How does a small protein get hold of a surface where greasy side chains lie among charged groups and exposed backbone? It has to cover the hydrocarbon without leaving polar atoms stranded away from water. That was the problem at this mostly helical site on a hydrogenase maturation protease from Alphaproteobacteria.

The target's sequence was: MGVLVAGVGNELKGDDAFGVRAAQMLAQDPRKPRDCEVQQTGIGGIHLVQELMRGYSALILFDAFDRGGKPGDLWLLEPELPQAGDMSDRERRDFFADVHYATPVRALTLAQSVGALPPLVRIIGCQPFDPDSFDTAMHPSVEAALPRAVDMVIKVLETFNGLESRKP

The starting minibinder, of 66 residues, was: SFRIEDMTDDQFARFKRAILIVAPNPNEEDRREIRDYLEKMARAEREGKLTPIQAEVFREVLEALQ

Predicted starting complex, target first:
């Protein structure tokens, strides 16, 4: 059982590239465990489902999203998802039609809907400089957050390895 | 790198279900990903690499997107 790390967002669009850039940086980090797989390109809901069918024990996503912080602020979050298994067909159609859900929640709910979501899910989020526009280059404060985000995911992964190392 | 030809029937059925869930109201990212999937499947069909189940799913997805 391994861990999948992936980035959400468009690698060509300023601060929205944070997730993909952080994943790419992790992939080259010598501290990355061998049983950690990294998706180095942007990942969406359908592609995420396809990848998760390989049977991971945990998923960690990097993403840029607005929580009212200063540019480059980082958070480690456990997502709160609707219980997709309890949705009627109408409720499911309405959920996926709603443009107001952030990309990570929609993608994770899709994976849950088809039984592909791992039991452990974490999001490492970064505050973008301008949450309403990603047409400029990545802001220096967001770029400076990249190595800190990698340090954060390494700590999370070390926790998973520590648990696996504990044998009777 | 997960390859379509490496999917079990159960994995392929769940993958089809994911596409069909988003297909009525795809966002821009869904549209890009579905297009990539269809191009890979069309290539595999031309190369004679689709199983009968994979070919049926490919046709079903194409019909759902019309």
């Amino acid at each position: 059982m391994g861990v999948l790390v992936a980035g959400v967002g468009n690698e060509l669009k300023g601060d929205d590239a944070f997730g993909v850039r952080a994943a790419q940086m992790l992939a080259q980090d010598p501290r990355k465990p061998r049983d950690c797989e990294v998706q180095q390109t942007g990942i969406g809901g359908i592609h995420l489902v396809q990848e998760l069918m390989r049977g991971y024990s945990a998923l960690i996503l990097f993403d840029a999203f607005d929580r009212g912080g200063k540019p480059g602020d980082l958070w480690l979050l456990e997502p709160e998802l609707p219980q997709a298994g309890d949705m009627s067909d109408r409720e499911r159609r309405d959920f996926f039609a709603d443009v107001h859900y952030a990309t990570p929640v929609r993608a994770l709910t899709l994976a849950q809907s088809v039984g592909a979501l791992p039991p452990l899910v974490r999001i490492i989020g970064c505050q973008p400089f301008d949450p309403d526009s990603f047409d400029t280059a990545m802001h220096p404060s967001v770029e400076a957050a990249l190595p800190r985000a990698v340090d954060m995911v390494i700590k999370v992964l070390e926790t998973f390895n520590g648990l696996e190392s504990r044998k009777p | 790198s997960f390859r379509i030809e490496d999917m079990t029937d159960d994995q392929f059925a769940r993958f089809k279900r994911a596409i069909l869930i988003v297909a009525p109201n795809p966002n821009e990212e869904d549209r890009r990903e579905i297009r990539d999937y269809l191009e890979k499947m069309a290539r595999a069909e031309r190369e004679g690499k689709l199983t009968p189940i994979q070919a049926e799913v490919f046709r079903e997805v194409l019909e759902a997107l019309q």

All structures here were computed models, and all binding outcomes were predictions drawn from them, not measurements. Each design was compared with the best so far, called the reference, which at first was the starting binder.

## Design 1: Arg14

The first design put phenylalanine in place of Arg14, in the binder's first helix. The arginine lay against the target's Val114 and hydrogen-bonded to the backbone of Gly115. For this binder, the change was predicted to hinder binding. The ring touched the target's Met53 instead, probably a poor trade for a hydrogen bond it could not make.

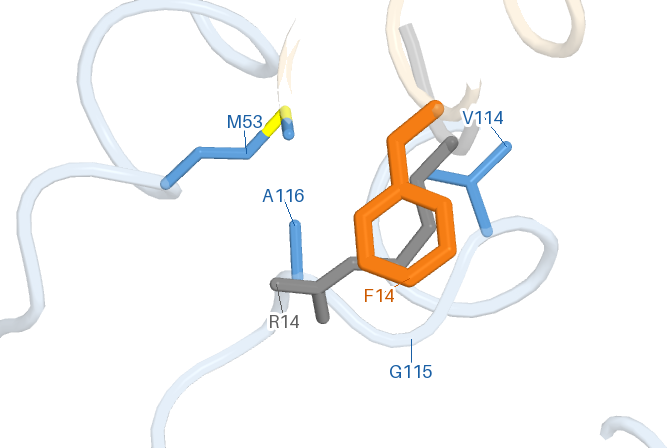
Phenylalanine (orange) in place of Arg14 (gray), with the target's Met53, Val114 and Gly115 in blue. Only one of the repeated predictions is pictured each time, with dashes for its possible hydrogen bonds; the description keeps to bonds found in a majority of the models.

## Design 2: Glu29

Next came leucine in place of Glu29, a second-helix residue resting against the target's Gly44. This variant's predicted binding was far weaker than the reference's. No reliable bound arrangement emerged, so we can only suspect that this exposed target loop suited a polar neighbor.

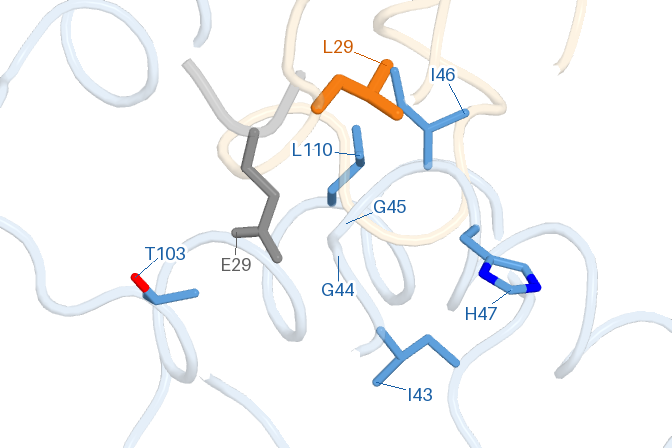
Leucine in place of Glu29, overlaid on the reference's pose near the target's Ile43, Gly44 and Gly45.

## Design 3: Met7 and Ile19

This design had valine in place of Met7, a loop residue grazing the target's Gln50, and histidine in place of Ile19, which met the target's Ile46 from the first helix. Relative to the reference, the pair made a much poorer predicted binder, with no dependable placement. A polar ring beside Ile46 may have been costly, though neither change was tested alone.

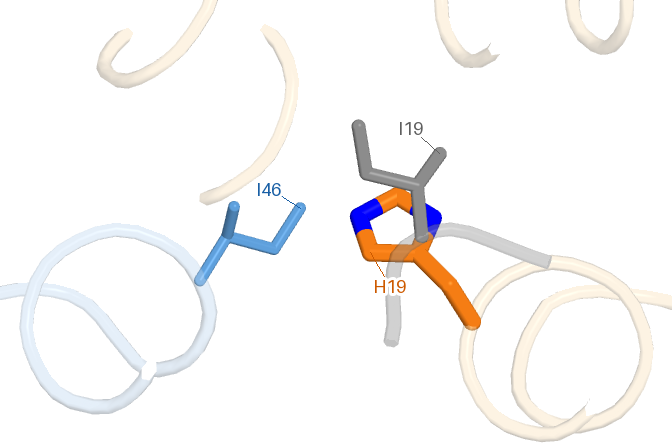
Histidine in place of Ile19, beside the target's Ile46.

## Design 4: Phe2 and Ile21

Here histidine stood in place of Phe2, and valine in place of Ile21. Phe2, in the opening loop, touched the target's Gln50 and Arg54; Ile21, in the first helix, touched its Arg92, Phe96 and Leu110. Together the changes were predicted to hinder binding. His2 found no lasting partner and Val21 no longer reached Arg92, so lost packing at either spot could have been responsible.

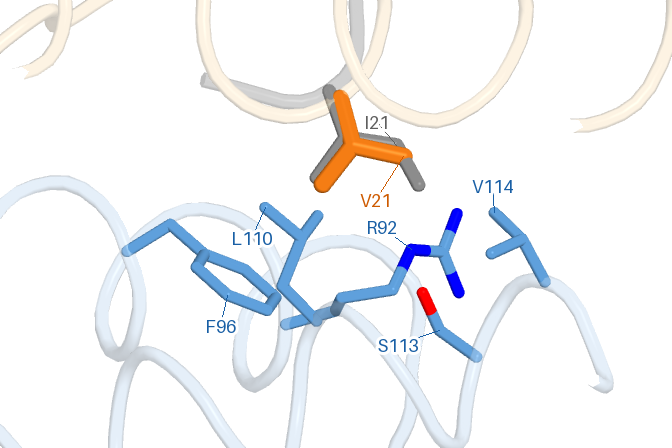
Valine in place of Ile21, near the target's Arg92, Phe96 and Leu110.

## Design 5: Ile19 and Glu33

Now take tryptophan in place of Ile19 and threonine in place of Glu33. Both old residues touched the target's Ile46; Glu33, in the second helix, also hydrogen-bonded to that residue's backbone and met neighboring His47. The variant's computed binding was weaker than the reference's. Both newcomers still touched Ile46, but Thr33 lost the hydrogen bond and His47. The binder's Ala18 and Asp30 gained contact with Ile46 while Val22 and Ile34 lost it, suggesting a less comfortable fit around that side chain.

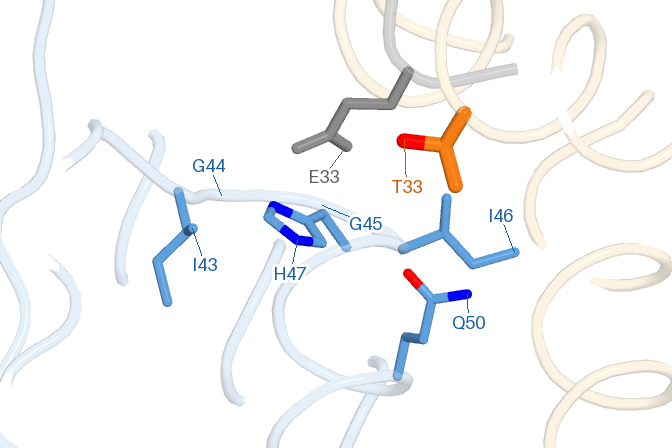
Threonine in place of Glu33, near the target's Gly44, Ile46 and His47.

## Design 6: Ala18 and Glu29

Glutamate in place of Ala18 came with aspartate in place of Glu29. Ala18, in the first helix, nestled against the target's Val49 and Leu110, and Glu29 against its Gly44. Relative to the reference, this was predicted to be a far poorer binder. Its position on the target was uncertain. Burying a charge among hydrocarbons was a likely cause, although the shorter Asp29 may have contributed.

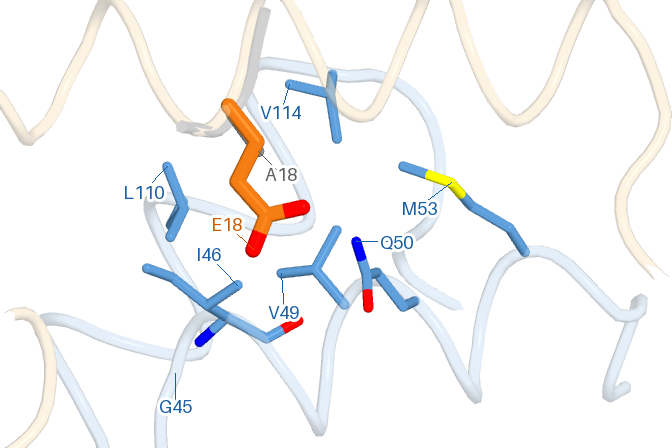
Glutamate in place of Ala18, among the target's Ile46, Val49 and Leu110.

## Design 7: Arg17 and Asn27

This design put lysine in place of Arg17, which touched the target's Val114 from the first helix, and threonine in place of Asn27, a loop residue brushing the target's Arg106. For this binder, the pair was predicted to help binding. Lys17 kept Val114 and added a hydrogen bond to the backbone of the target's Ser113, while Thr27 still only brushed Arg106. The new bond may have helped, but the credit could not be divided. Both changes passed into the new reference.

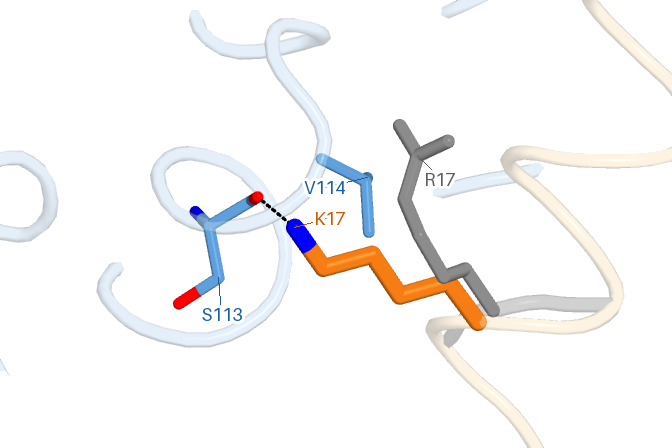
Lysine in place of Arg17, beside the target's Ser113 and Val114.

## Design 8: Phe2 and Glu39

Alanine went in place of both Phe2, which now touched the target's Gln50, and Glu39, a second-helix residue with no regular target partner. This variant's predicted binding was stronger than the reference's. Ala2 hydrogen-bonded to Gln50 through its backbone and rested on the target's Arg54; Ala39 made no stable contact. Removing the ring perhaps let the main chain approach, though an indirect effect of Ala39 remained possible. This design became the reference.

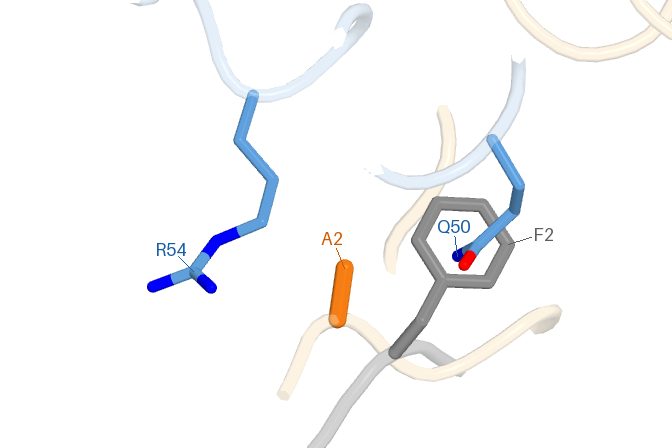
Alanine in place of Phe2, beside the target's Gln50 and Arg54.

## Design 9: Gln11 and Ile21

Then came methionine in place of Gln11 and valine in place of Ile21. Gln11, in the first helix, lay on the target's Met53 and hydrogen-bonded to its backbone; Ile21 met the target's Arg92, Phe96 and Leu110. Against the reference, the changes made a much poorer predicted binder. Val21 kept those partners this time, but Met11 touched Met53 without the hydrogen bond. The binder's Ala2 also let go, and Ala18 lost the target's Val49. Losing the amide plausibly loosened that end of the interface, though valine may have shared the blame.

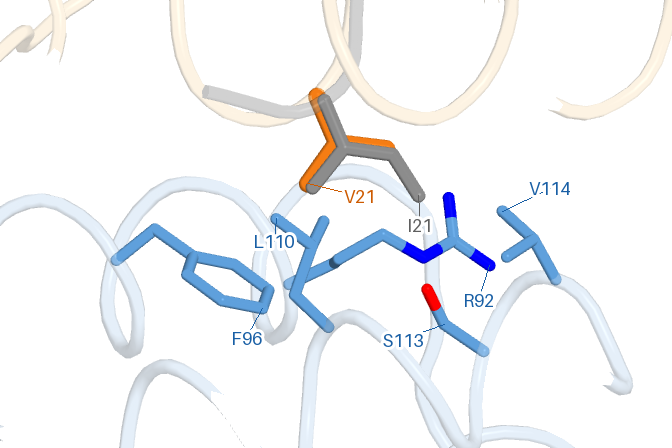
Valine in place of Ile21, with the target's Arg92, Phe96 and Leu110.

## Design 10: Gln11 and Val22

Leucine in place of Gln11, the hydrogen-bond partner of the target's Met53, accompanied glutamine in place of Val22, which sat on the target's Ile46 and Leu110 from the first helix. These changes were predicted to hinder binding severely. No trustworthy complex resulted, but chemistry offered two suspects: leucine's side chain cannot hydrogen-bond, and glutamine brought an amide to a greasy patch.

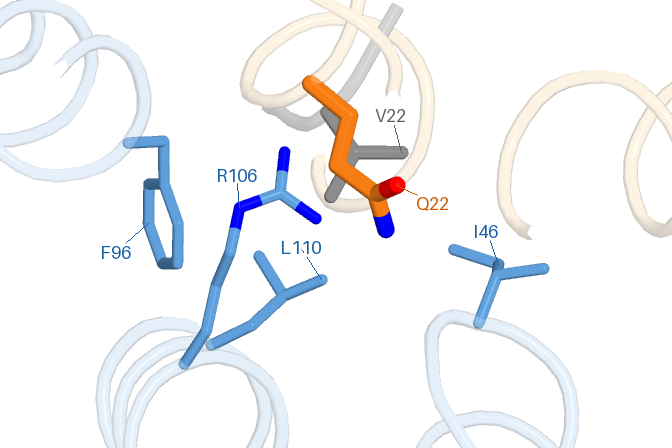
Glutamine in place of Val22, near the target's Ile46, Phe96 and Leu110.

## Design 11: Ala2 and Ala18

Consider glutamine in place of Ala2, which engaged the target's Gln50 and Arg54, with isoleucine in place of Ala18, which faced its Val49 and Leu110. Modeled binding was far weaker than the reference's. Ile18 additionally reached the target's Ile46 and Val114, yet Gln2 only skimmed Gln50 and the binder's Gln11 lost its hydrogen bond. A larger side chain can touch more while propping two surfaces apart, as may have happened here.

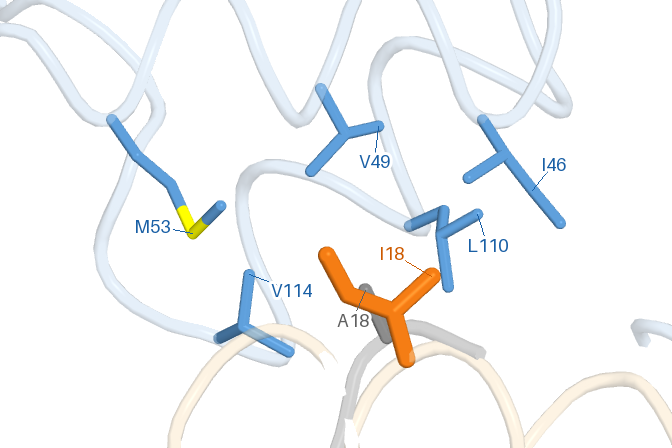
Isoleucine in place of Ala18, among the target's Ile46, Val49, Leu110 and Val114.

## Design 12: Ala2 and Arg14

This design carried leucine in place of Ala2 and phenylalanine in place of Arg14. Ala2 held the target's Gln50 and Arg54, and Arg14 now hydrogen-bonded to its backbone at Val114 and Gly115. Relative to the reference, the result was a far poorer predicted binder. Leu2 touched Gln50 and Phe14 the target's Met53, but neither kept the hydrogen bonds. The binder's Gln11 lost its bond too, and Phe15 left Met53. Hydrocarbon apparently could not stand in for these polar links.

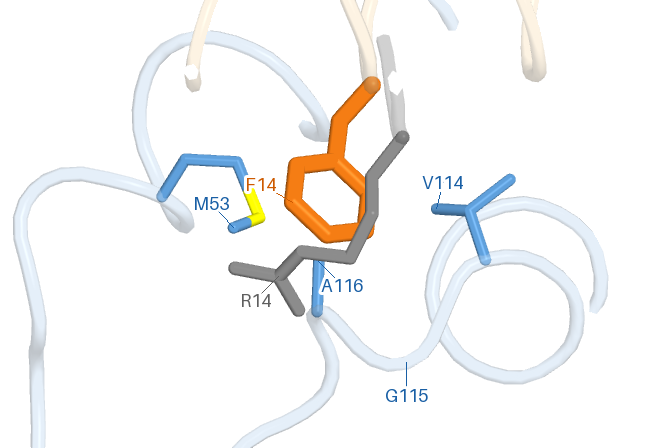
Phenylalanine in place of Arg14, near the target's Met53, Val114 and Gly115.

## Design 13: Ala18 and Tyr37

Leucine in place of Ala18 was paired with phenylalanine in place of Tyr37. Ala18 adjoined the target's Val49 and Leu110; Tyr37, in the second helix, covered its Ile46, His47 and Gln50, hydrogen-bonding to the last. The pair was predicted to hinder binding greatly. Leu18 added Ile46, but Phe37 had no persistent contact, and the binder's Ala2 and Met7 came away from Gln50. Bulk at position 18 again looked like a wedge, although its effect was not isolated.

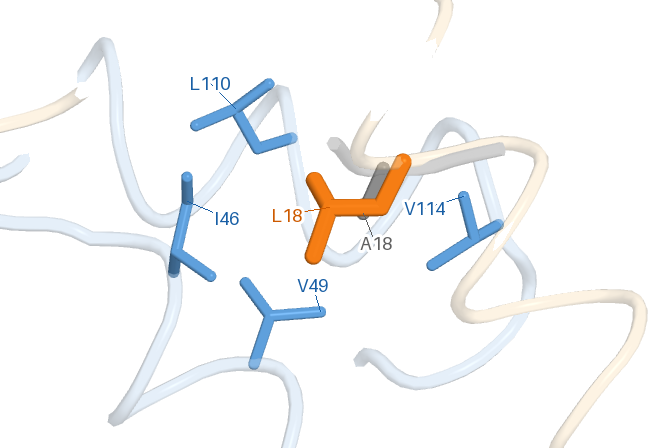
Leucine in place of Ala18, among the target's Ile46, Val49 and Leu110.

## Design 14: Asp30

A single change put tyrosine in place of Asp30, which formed a salt bridge from the second helix to the target's Arg106. This variant's predicted binding was much weaker than the reference's. Tyr30 settled on the target's Gly45 and Ile46, and contacts appeared elsewhere with its Phe96, Arg93 and His47. The salt bridge was gone, however, and those gains seemingly could not repay it.

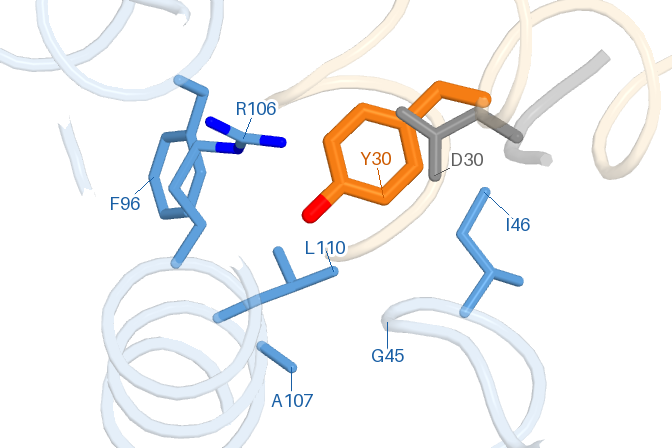
Tyrosine in place of Asp30, near the target's Gly45, Ile46 and Arg106.

## Design 15: Val22 and Glu33

Here glutamate stood in place of Val22, and isoleucine in place of Glu33. Val22 touched the target's Ile46 and Leu110, while Glu33 now hydrogen-bonded to its backbone at Gly44, Ile46 and His47. Compared with the reference, this made a far poorer predicted binder, with no convincing bound position. Either mismatch could have been responsible: a charge facing hydrocarbon, or hydrocarbon facing polar backbone.

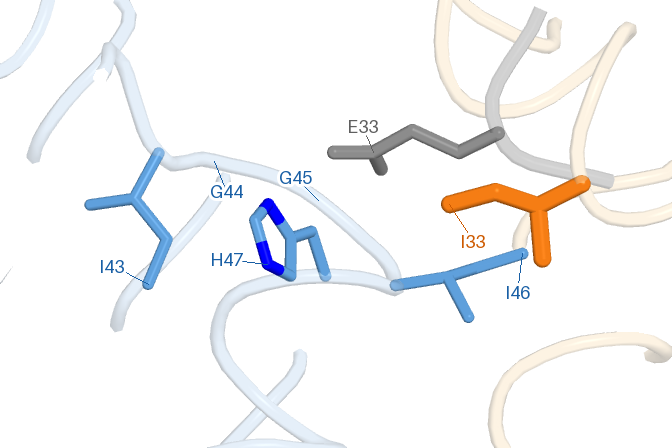
Isoleucine in place of Glu33, beside the target's Gly44, Ile46 and His47.

## Design 16: Phe15 and Ala18

In the first helix, tyrosine went in place of Phe15, which lay across the target's Ile46, Gln50 and Met53, and glutamate in place of Ala18, next to its Val49 and Leu110. For this binder, the changes were predicted to hinder binding sharply. The complex was too uncertain to read, but both designs containing Glu18 had fared badly, consistent with a penalty for buried charge.

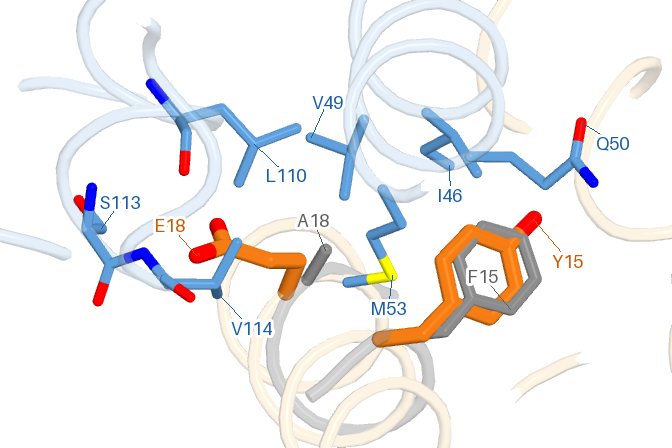
Tyrosine in place of Phe15 and glutamate in place of Ala18, overlaid on the reference's pose near the target's Ile46, Val49, Met53 and Leu110.

## Design 17: Tyr37

Now take serine in place of Tyr37, whose ring lay on the target's Ile46, His47 and Gln50, with a hydrogen bond to Gln50. This variant's predicted binding was stronger than the reference's. Ser37 scarcely reached those residues. Elsewhere, the binder's Arg14, Val22 and Thr27 gained the target's Met53, Phe96 and Arg106, respectively, while its Phe15 lost Met53 and Ile34 lost Ile46. The binder may have settled more favorably, but the contacts gave no clear explanation. Ser37 was carried into the new reference.

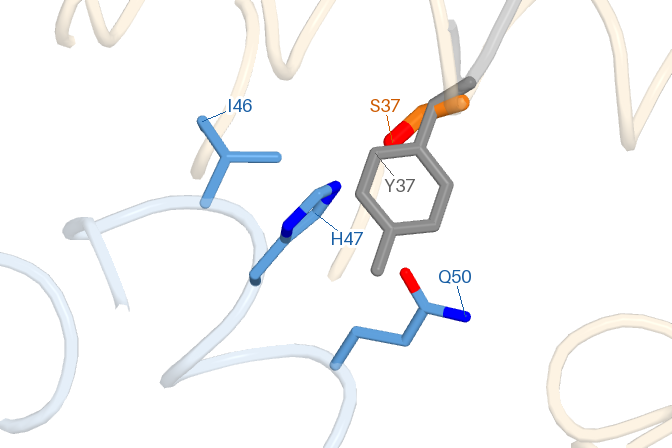
Serine in place of Tyr37, near the target's Ile46, His47 and Gln50.

## Design 18: Phe15 and Ile19

Tyrosine in place of Phe15, which touched the target's Ile46 and Gln50, came with valine in place of Ile19, by now only grazing Ile46. Relative to the reference, the pair made a poorer predicted binder. Both positions kept their contacts, offering little explanation. The binder's Ile34 and Ser37 gained interactions, perhaps outweighed as Ala18 and Val22 lost the target's Val114 and Phe96, and Glu33 lost a hydrogen bond to its His47.

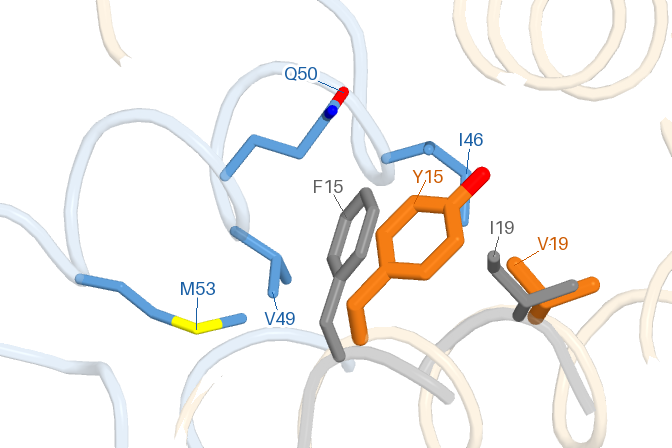
Tyrosine in place of Phe15 and valine in place of Ile19, near the target's Ile46 and Gln50.

## What the predictions favored

The best overall was design 17, predicted to bind far better than the start, with a confidently modeled interface. It carried alanine in place of Phe2 and Glu39, lysine in place of Arg17, threonine in place of Asn27 and serine in place of Tyr37.

Its sequence was: SARIEDMTDDQFARFKKAILIVAPNPTEEDRREIRDSLAKMARAEREGKLTPIQAEVFREVLEALQ

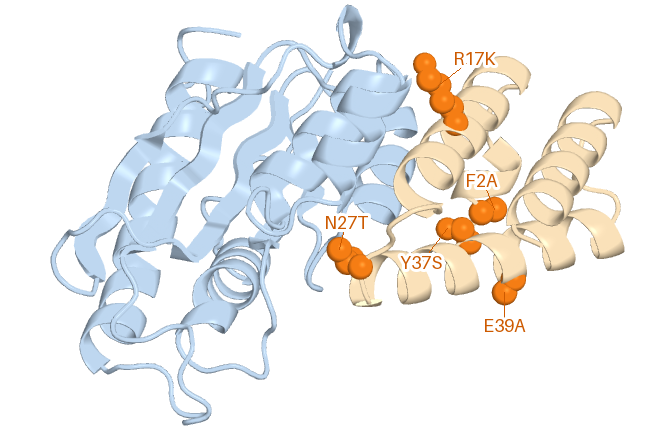
The final complex, with the target pale blue, the binder pale orange and side chains that differ from the start as orange spheres.

So what did this target want? At the center, the predictions favored a nonpolar helical face: the binder's Phe15, Ala18, Ile21 and Val22 over the target's Ile46, Val49, Phe96, Leu110 and Val114, with position 18 kept small.

Around it, they favored specific polar partners. The binder's Gln11 bonded to the target's backbone at Met53, Arg14 at Val114 and Gly115, and Glu33 at Gly44, Ile46 and His47. Its Asp30 paired with the target's Arg106, and Glu29 lay beside Gly44. Small residues were preferred at binder position 37 and probably at 2. The binder's Lys17 and Thr27 ended up against Val114 and Arg106, although the lysine's bond to Ser113 did not persist.

The predictions argued against hydrophobic or aromatic replacements at binder positions 14, 29 and 30, each tested alone. Less certainly, because the changes came in pairs, they argued against removing the hydrogen-bonding groups of Gln11 and Glu33, shortening Ile21, enlarging Ala18, or bringing polar or charged groups into the nonpolar center.